Binding this site on a eukaryotic ribosomal protein with an L23/L25 N-terminal domain means satisfying two kinds of chemistry at once. Its helices offer greasy and aromatic side chains bordered by charges, while a neighbouring strand offers backbone groups that need well-aligned hydrogen-bond partners. Every structure and binding effect described here is a computed prediction, and none has been measured.

The target sequence is: MKKIEDNDTLVFIVDRRANKQTIKAAVQDLYRVKVAKVNTLNCPRNVKKAYVKLPPDYDTIDVANRIGII

The starting nanobody is: QVQLQESGGGLVQAGGSLRLSCAASGITIRNKIMAWYRQTPGKQRERIAIIQPRGSADYVDSVKGRFTISRDDAKNTMYLQMNSLIPEDTAVYYCNLRDPQTILGEEFWGRGTQVTVSS

The two are predicted to dock like this:
């Protein structure tokens, strides 16, 4: 699974029942980052992905490395 | 099956120290997020310390400077060093584990260990 998209977006697997606002709050709390936008996608095999866009002042690759997803 | 087992709790006088351990079995803690929570009766469980897979740690203000979370991935164990304890630290302490790639998904809990700080 590609974990970074568009140079500014982190990709997570989320509970399929989670809404965008709950996902945004969880990411900000868990990783202590600001989130600009959340989009979600329902994928095959009961998988939901969250596309979590960071504000432009973040280095997205650095954040991904610090939080352990790359 | 995944199990998290806390140990090291007990009774200690104010100003004293304790070290809690959380040993994992059935899962490696390597590349996992781990955290310590605590709970007093009648209140919600609160996260007091969290450690990222690469070792970056964060704390709530009430324990910052007094508590230190750490991990030893080779021993599959997380620790909480608790210094300068005060009666308000009295609680059941729980170990928590989750995958950093999965948000609002499955997480694992220990059974808890009691810490009691007497004045």
């Amino acid at each position: 699974m590609k974990k970074i998209e568009d140079n500014d977006t982190l990709v997570f697997i989320v509970d399929r029942r989670a809404n965008k606002q709950t996902i945004k709050a969880a990411v900000q709390d868990l990783y202590r980052v600001k989130v600009a936008k959340v989009n979600t996608l329902n994928c095959p095999r009961n998988v939901k992905k969250a596309y979590v866009k960071l504000p432009p002042d973040y280095d997205t690759i650095d954040v991904a490395n610090r939080i352990g997803i790359i | 099956q995944v199990q998290l087992q806390e140990s090291g709790g007990g009774l200690v006088q104010a100003g004293g120290s304790l070290r809690l351990s959380c040993a994992a079995s059935g899962i490696t803690i390597r590349n996992k997020i781990m955290a310590w929570y605590r709970q007093t009766p009648g209140k919600q469980r609160e996260r007091i310390a969290i450690i990222q897979p690469r070792g970056s740690a964060d704390y709530v203000d009430s324990v910052k400077g007094r508590f230190t979370i750490s991990r030893d991935d080779a021993k599959n164990t997380m620790y909480l060093q608790m210094n300068s304890l005060i009666p308000e630290d009295t609680a059941v302490y729980y170990c928590n584990l989750r995958d950093p790639q999965t948000i609002l998904g499955e997480e694992f809990w220990g059974r808890g260990t009691q810490v009691t700080v007497s004045s």

Residues are numbered sequentially along each chain, without an antibody numbering scheme.

In the starting model, the binder's CDR3 loop pairs with the target strand through backbone hydrogen bonds from Gln101 and Ile103 to target Ile13. The binder's Ile33, Ile50 and Arg98 gather around target Leu30, and its CDR2 loop reaches toward the target's C-terminus. Binder Arg47 and Asp58 form salt bridges with target Asp29 and Arg32, respectively. This nanobody is the initial running best, against which mutations are judged until another design replaces it.

The first design changes Ile33 to Tyr in CDR1 and Gln101 to Trp in CDR3, and is less likely to bind, by the model. Tyr33 retains target Leu30 and Tyr31 and adds a hydrogen bond to the backbone of target Ile67. Trp101 keeps the strand pairing but gives up glutamine's hydrogen bonds to target Lys3 and the Val11 backbone. In CDR2, Gln52 and Arg54 lose hydrogen bonds too. The larger rings may cost more in polar contacts than they return in packing, though either mutation could be responsible.

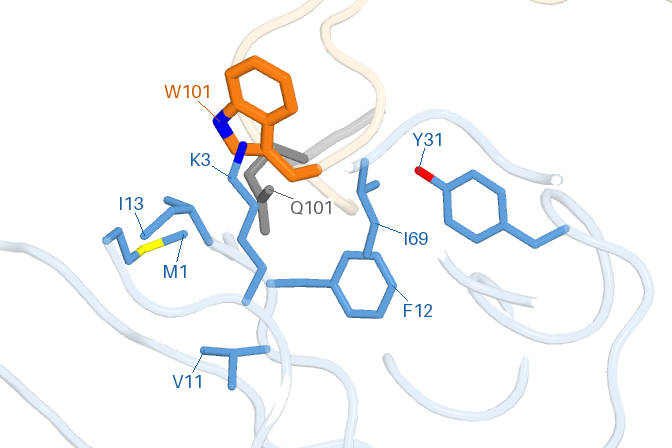
Gln101 to Trp is shown near target Met1, Lys3, Val11 and Ile13, with the old side chain gray, the new one orange and target residues blue. Throughout, dashed lines are the polar contacts of just the one model drawn; the description keeps to bonds found in a majority of the models.

Changing Arg98 to Ala and Ile103 to His, both in CDR3, is predicted to diminish binding sharply. The model cannot place this nanobody reliably, so no new contacts can be read. Arg98 normally rests against target Leu30, while Ile103 sits among target Phe12, Val27 and Tyr31. Shortening the former and putting a polar ring at the latter plausibly weakens the greasy centre of the interface.

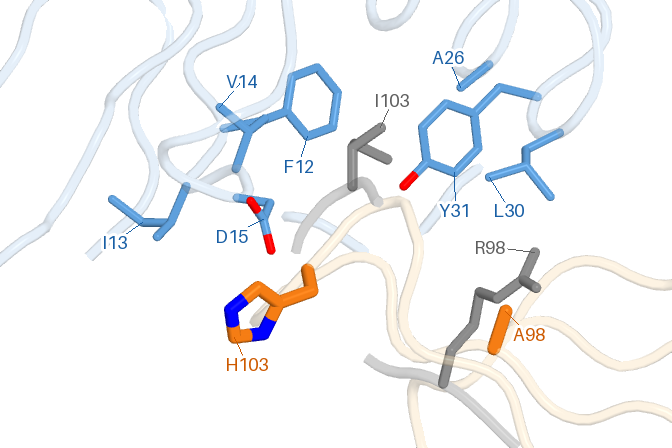
Ile103 to His and Arg98 to Ala are shown with target Phe12, Ile13, Leu30 and Tyr31.

With Thr102 to Val in CDR3, the nanobody is more likely to bind, by the model. Both side chains only graze target Ile13, and binder Gln101 even loses its hydrogen bond to target Lys3, so the contacts do not explain the gain. Valine replaces a hydroxyl with a methyl while keeping the branched shape that suits an extended backbone, which may help between the strand-pairing residues. Val102 is carried forward in the new running best.

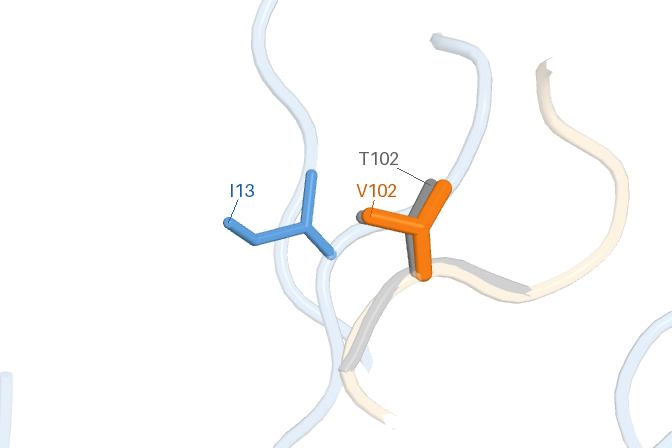
Thr102 to Val is shown beside target Ile13.

Next come Ser56 to Leu in CDR2 and Pro100 to Thr in CDR3, which together make predicted binding much weaker. Leu56 brushes target Arg66, just as serine does. Thr100 preserves proline's backbone hydrogen bond to target Tyr31 and adds bonds to Tyr31 and the backbone of target Ile67. However, binder Gln101 loses target Ile69, and binder Leu104 loses target Ile23. Proline restricts the backbone, so its removal may unsettle the loop despite the extra hydrogen bonds.

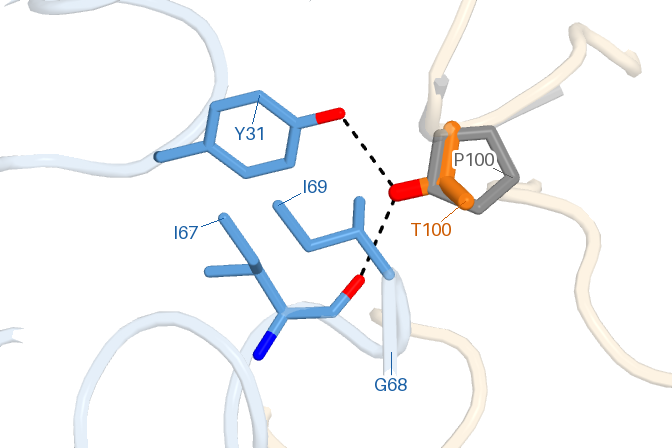
Pro100 to Thr is shown with target Tyr31, Ile67, Gly68 and Ile69.

A design pairing Ile50 to Val with Pro53 to Met, both in CDR2, is less likely to bind, by the model. Shortening position 50 removes an already faint contact with target Leu30. Met53 lies against target Gly68 as proline does, so its longer, more flexible chain finds no new partner. A little lost packing and a looser loop could each contribute.

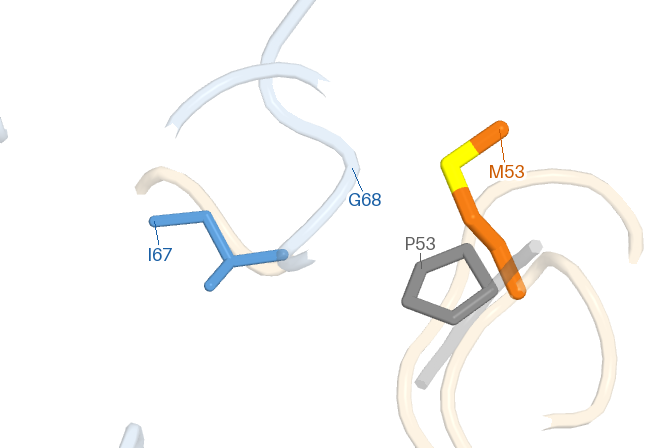
Pro53 to Met is shown next to target Ile67 and Gly68.

Mutating Pro100 to Gly and Val102 to Ile brings a steep fall in predicted binding. Gly100 keeps the backbone hydrogen bond to target Tyr31, and Ile102 sits more snugly on target Ile13 than valine does. Yet binder Gln101 loses target Met1 and its bond to the Val11 backbone, while binder Leu104 slips off target Ile23. Changes along the loop fit the idea that flexible glycine fails to hold CDR3 in shape, although its effect is not isolated.

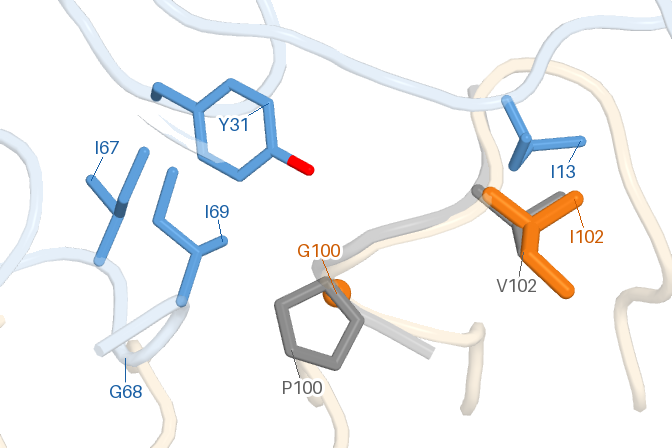
Pro100 to Gly and Val102 to Ile are shown with target Ile13, Tyr31 and Ile69.

On its own, Arg98 to Val is predicted to diminish binding greatly. Valine hardly reaches target Leu30, against which arginine packs. Binder Pro100 and Val102 gain packing on target Tyr31 and Ile13, respectively, but binder Gln101 loses target Ile69. Arginine has no salt bridge to the target here, so its value may lie in its long hydrocarbon stem or in supporting the loop. A charged residue can be useful for its shape.

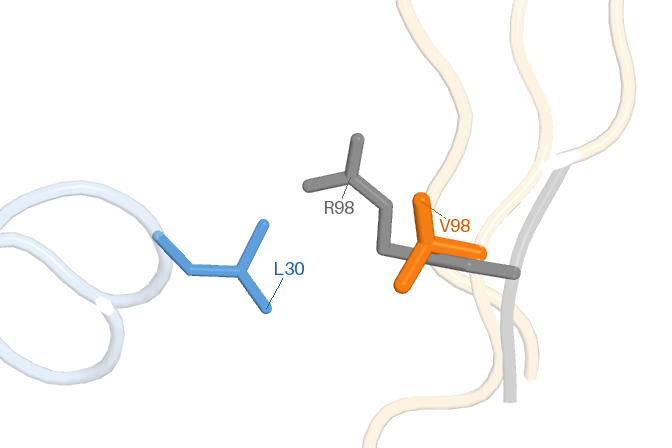
Arg98 to Val is shown beside target Leu30.

When Gln101 goes to Thr and Leu104 to Gly in CDR3, the nanobody is far less likely to bind, by the model. Thr101 retains the strand pairing and target Ile69, but no longer reaches target Met1, Lys3 or Val11. Gly104 abandons leucine's patch on target Thr22, Ile23 and Ala26, leaving only a glancing contact with target Asp15. Binder Asp58 also loses its salt bridge. Backbone pairing appears insufficient without the side chains around it.

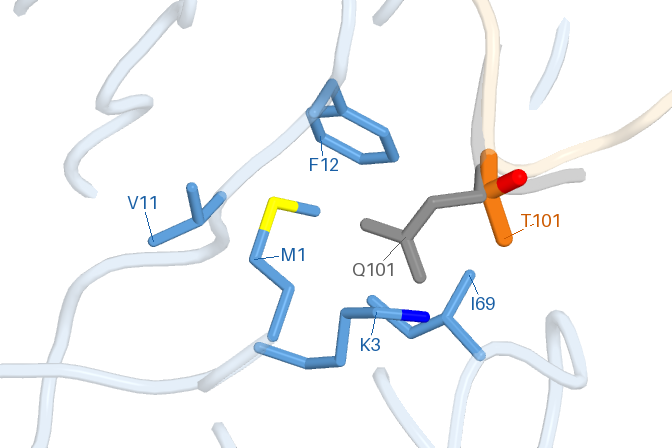
Gln101 to Thr is shown with target Met1, Lys3, Val11 and Ile69.

Two CDR2 mutations, Gln52 to Val and Ala57 to Thr, are together predicted to boost binding. Position 52 trades packing on target Tyr31 for light contact with target Arg66 and Ile67, and position 57 has no lasting target contact in either form. Binder Pro100 gains target Ile69, while binder Ile103 loses target Tyr31. These exchanges offer no clear explanation, and neither mutation can be credited alone. Both join Val102 in the running best.

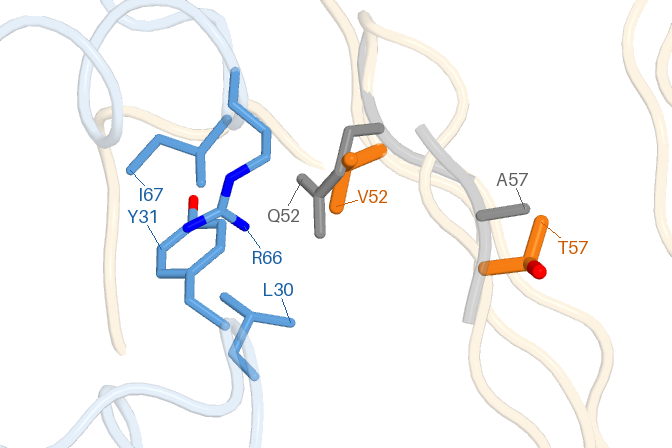
Gln52 to Val and Ala57 to Thr are shown with target Leu30, Tyr31, Arg66 and Ile67.

Replacing Ile50 with Gln and Ile103 with Trp makes binding much less likely in the model. Gln50 turns a faint touch on target Leu30 into a hydrogen bond with its backbone. Trp103 keeps target Phe12 and Val27 and adds Val14 and Ala26, but loses the backbone pairing with target Ile13. Next door, binder Leu104 leaves target Thr22 and Ile23. The bulky indole may be prying the loop away from the strand even as it covers more greasy surface.

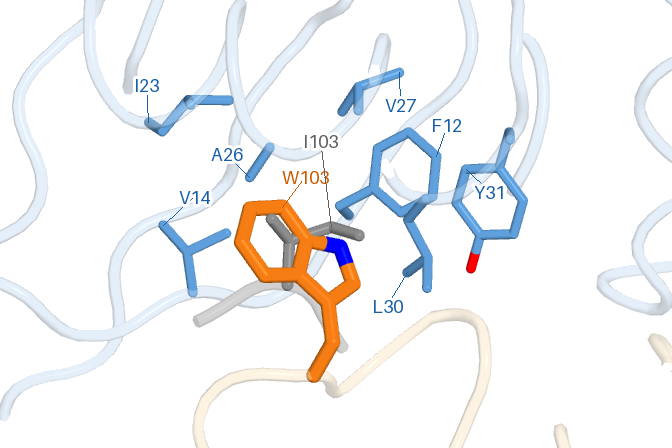
Ile103 to Trp is shown among target Phe12, Val14, Ala26 and Val27.

The combination of Arg54 to Tyr in CDR2 and Pro100 to Trp is predicted to diminish binding severely. No dependable complex emerges. In the running best, Arg54 hydrogen-bonds to the backbone of target Asn65 and Ile70, and Pro100 nestles against target Gly68 and Ile69. A large ring may not fit where proline sits, but the damage cannot be assigned to one position.

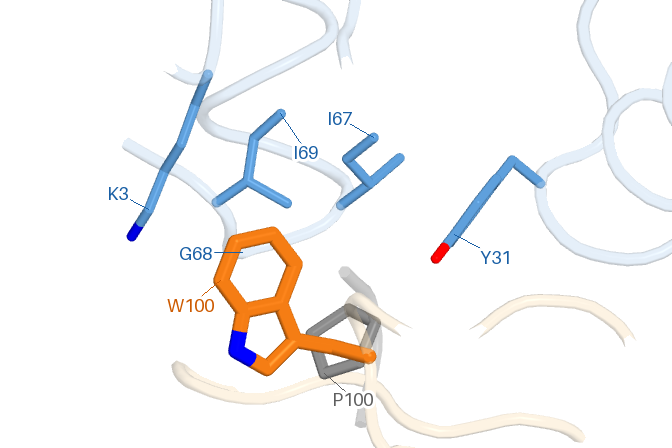
Pro100 to Trp is shown with target Tyr31, Ile67, Gly68 and Ile69.

The single mutation Leu104 to Thr leaves the nanobody less likely to bind, by the model. Threonine gives up the helix patch of target Thr22, Ile23 and Ala26, and instead touches target Ala18 and hydrogen-bonds to the backbone of target Asp15. A new hydrogen bond must compete with water, and here it apparently fails to repay the lost hydrophobic burial.

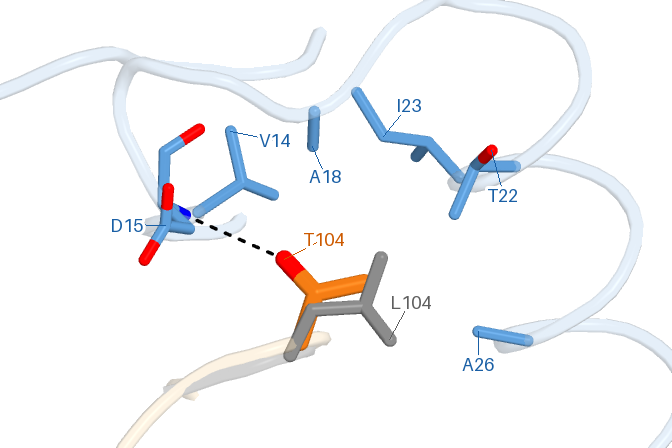
Leu104 to Thr is shown with target Asp15, Ala18, Thr22, Ile23 and Ala26.

Another design takes both Pro100 and Leu104 to Ile, and predicted binding drops a long way. Ile100 keeps proline's contacts. Ile104 holds the helix patch and adds target Val14, Ala18 and backbone pairing with Asp15. Elsewhere, the binder's Pro53 loses target Gly68, its Arg54 loses target Asn65, and its Gln101 loses target Met1. The contacts poorly explain so large a fall, though losing proline's constraint is again a candidate.

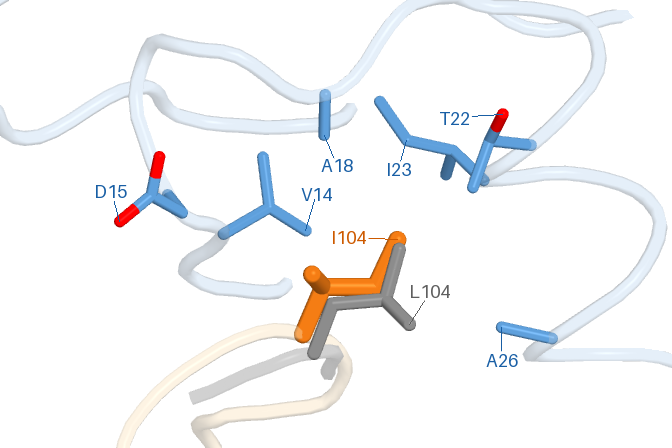
Leu104 to Ile is shown with target Val14, Asp15, Thr22, Ile23 and Ala26.

With Arg98 to Tyr and Pro100 to Phe, binding becomes far less likely in the model. There is no trustworthy binding arrangement to inspect. Aromatic rings replace both the flexible chain on target Leu30 and the compact ring beside target Tyr31, Gly68 and Ile69, and crowding or a reshaped loop could be the cause.

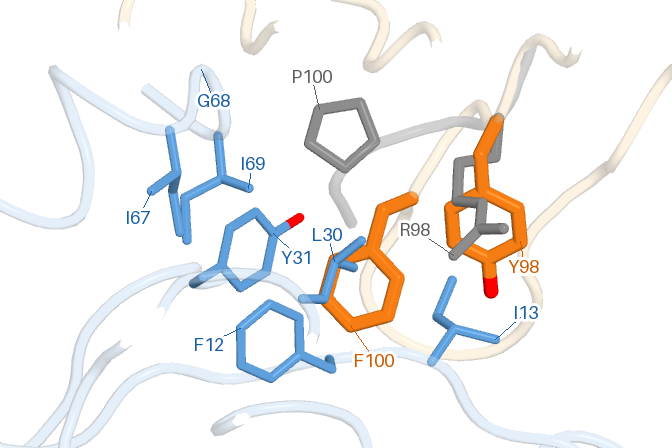
Pro100 to Phe and Arg98 to Tyr are laid onto the earlier design's pose, near target Leu30, Tyr31, Gly68 and Ile69.

Swapping Met34 to Leu in CDR1 leaves predicted binding essentially unchanged. Neither residue makes a sustained contact with the target, and one hydrophobic side chain replaces another of similar size. The running best keeps methionine.

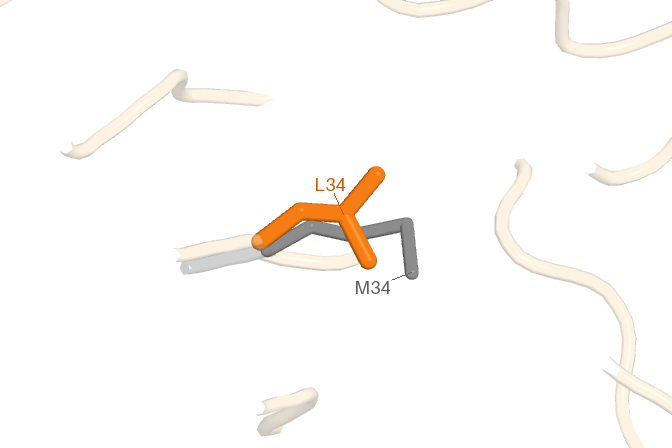
Met34 to Leu is shown with no target residue close enough to be drawn.

After Ser56 to Val, the nanobody is about as likely to bind as before, by the model. Valine rests on target Arg66 where serine only skims it, while binder Pro100 loses target Gly68. The changes may offset each other, or this contact may simply matter little. Ser56 stays.

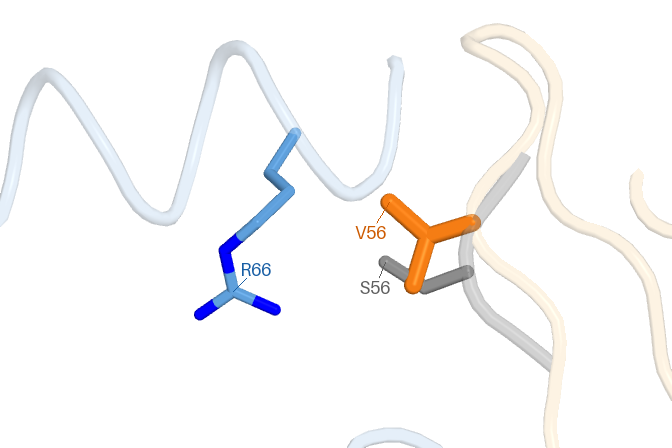
Ser56 to Val is shown beside target Arg66.

Changing Val52 to Leu and Arg54 to Ser in CDR2 is predicted to boost binding. Leucine reaches farther than valine, packing against target Tyr31, Arg66 and Ile67. Ser54 exchanges arginine's hydrogen bonds to target Asn65 and Ile70 for one to the backbone of target Arg66, and both it and binder Ser56 now pack on that residue. Better hydrophobic filling and a closer-seated loop are plausible reasons, though their shares are unknown. Both mutations enter the running best.

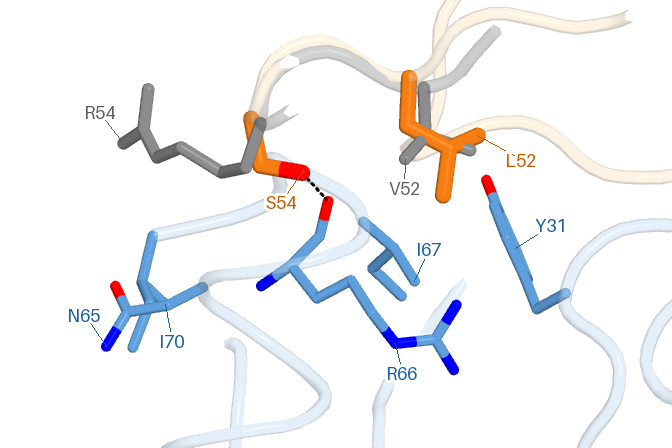
Arg54 to Ser and Val52 to Leu are shown with target Tyr31, Asn65, Arg66, Ile67 and Ile70.

Mutating Ser54 to Lys and Val102 to Ile has no appreciable effect on predicted binding. Lys54 leaves target Arg66 to hydrogen-bond with target Asn65 and the Ile70 backbone, while binder Pro53 and Ser56 lose packing. Ile102, like valine, only grazes target Ile13. Position 54 seems able to use alternative polar partners, and the tolerance of Ile102 here points toward Gly100 as the earlier liability. Neither mutation is kept.

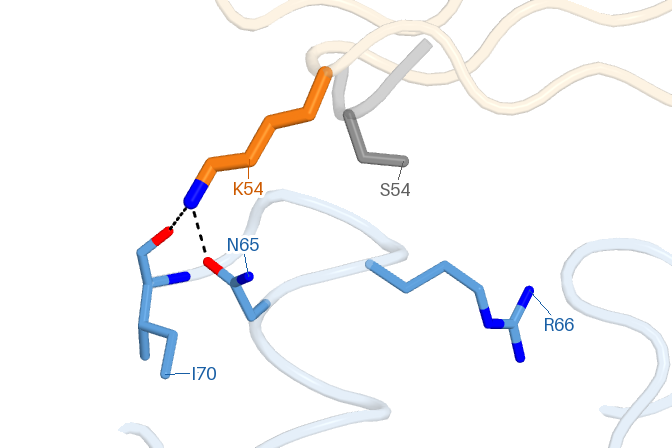
Ser54 to Lys is shown with target Asn65, Arg66 and Ile70.

The best design overall carries Gln52 to Leu, Arg54 to Ser, Ala57 to Thr and Thr102 to Val. It is predicted to bind far better than the start, with a confidently modelled interface.

Its sequence is: QVQLQESGGGLVQAGGSLRLSCAASGITIRNKIMAWYRQTPGKQRERIAIILPSGSTDYVDSVKGRFTISRDDAKNTMYLQMNSLIPEDTAVYYCNLRDPQVILGEEFWGRGTQVTVSS

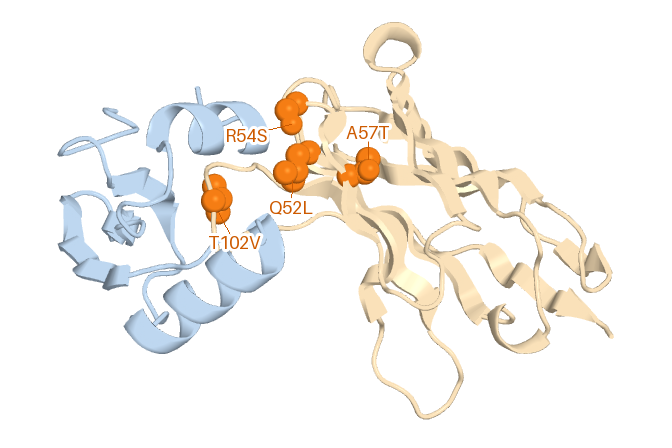
The whole final complex is shown with the target pale blue, the binder pale orange and the side chains that differ from the start as orange spheres.

For this target, the predictions favor a CDR3 that pairs its backbone with target Ile13 and holds well-sized side chains around that pairing. On the binder, this means long Arg98 over target Leu30, rigid Pro100 by target Tyr31, polar Gln101 toward target Lys3 and Val11, and valine at 102. Aliphatic Ile103 fits against target Phe12, Val14 and Val27, and Leu104 covers target Thr22, Ile23 and Ala26. The evidence is most direct at 98, 102 and 104, where single mutations are tested. Every design lacking Pro100 fares much worse in the model, but each also carries another mutation.

In CDR2, the predictions favor leucine at 52 against target Tyr31, Arg66 and Ile67, together with a hydrogen-bonding residue such as serine at 54. Binder Ile33 and the salt bridges from Arg47 and Asp58 persist in the best design, though their separate worth is untested. The predictions argue against crowding CDR3 with aromatic rings, shortening the side chains that reach the target helix, and trading hydrophobic packing or loop rigidity for an extra hydrogen bond.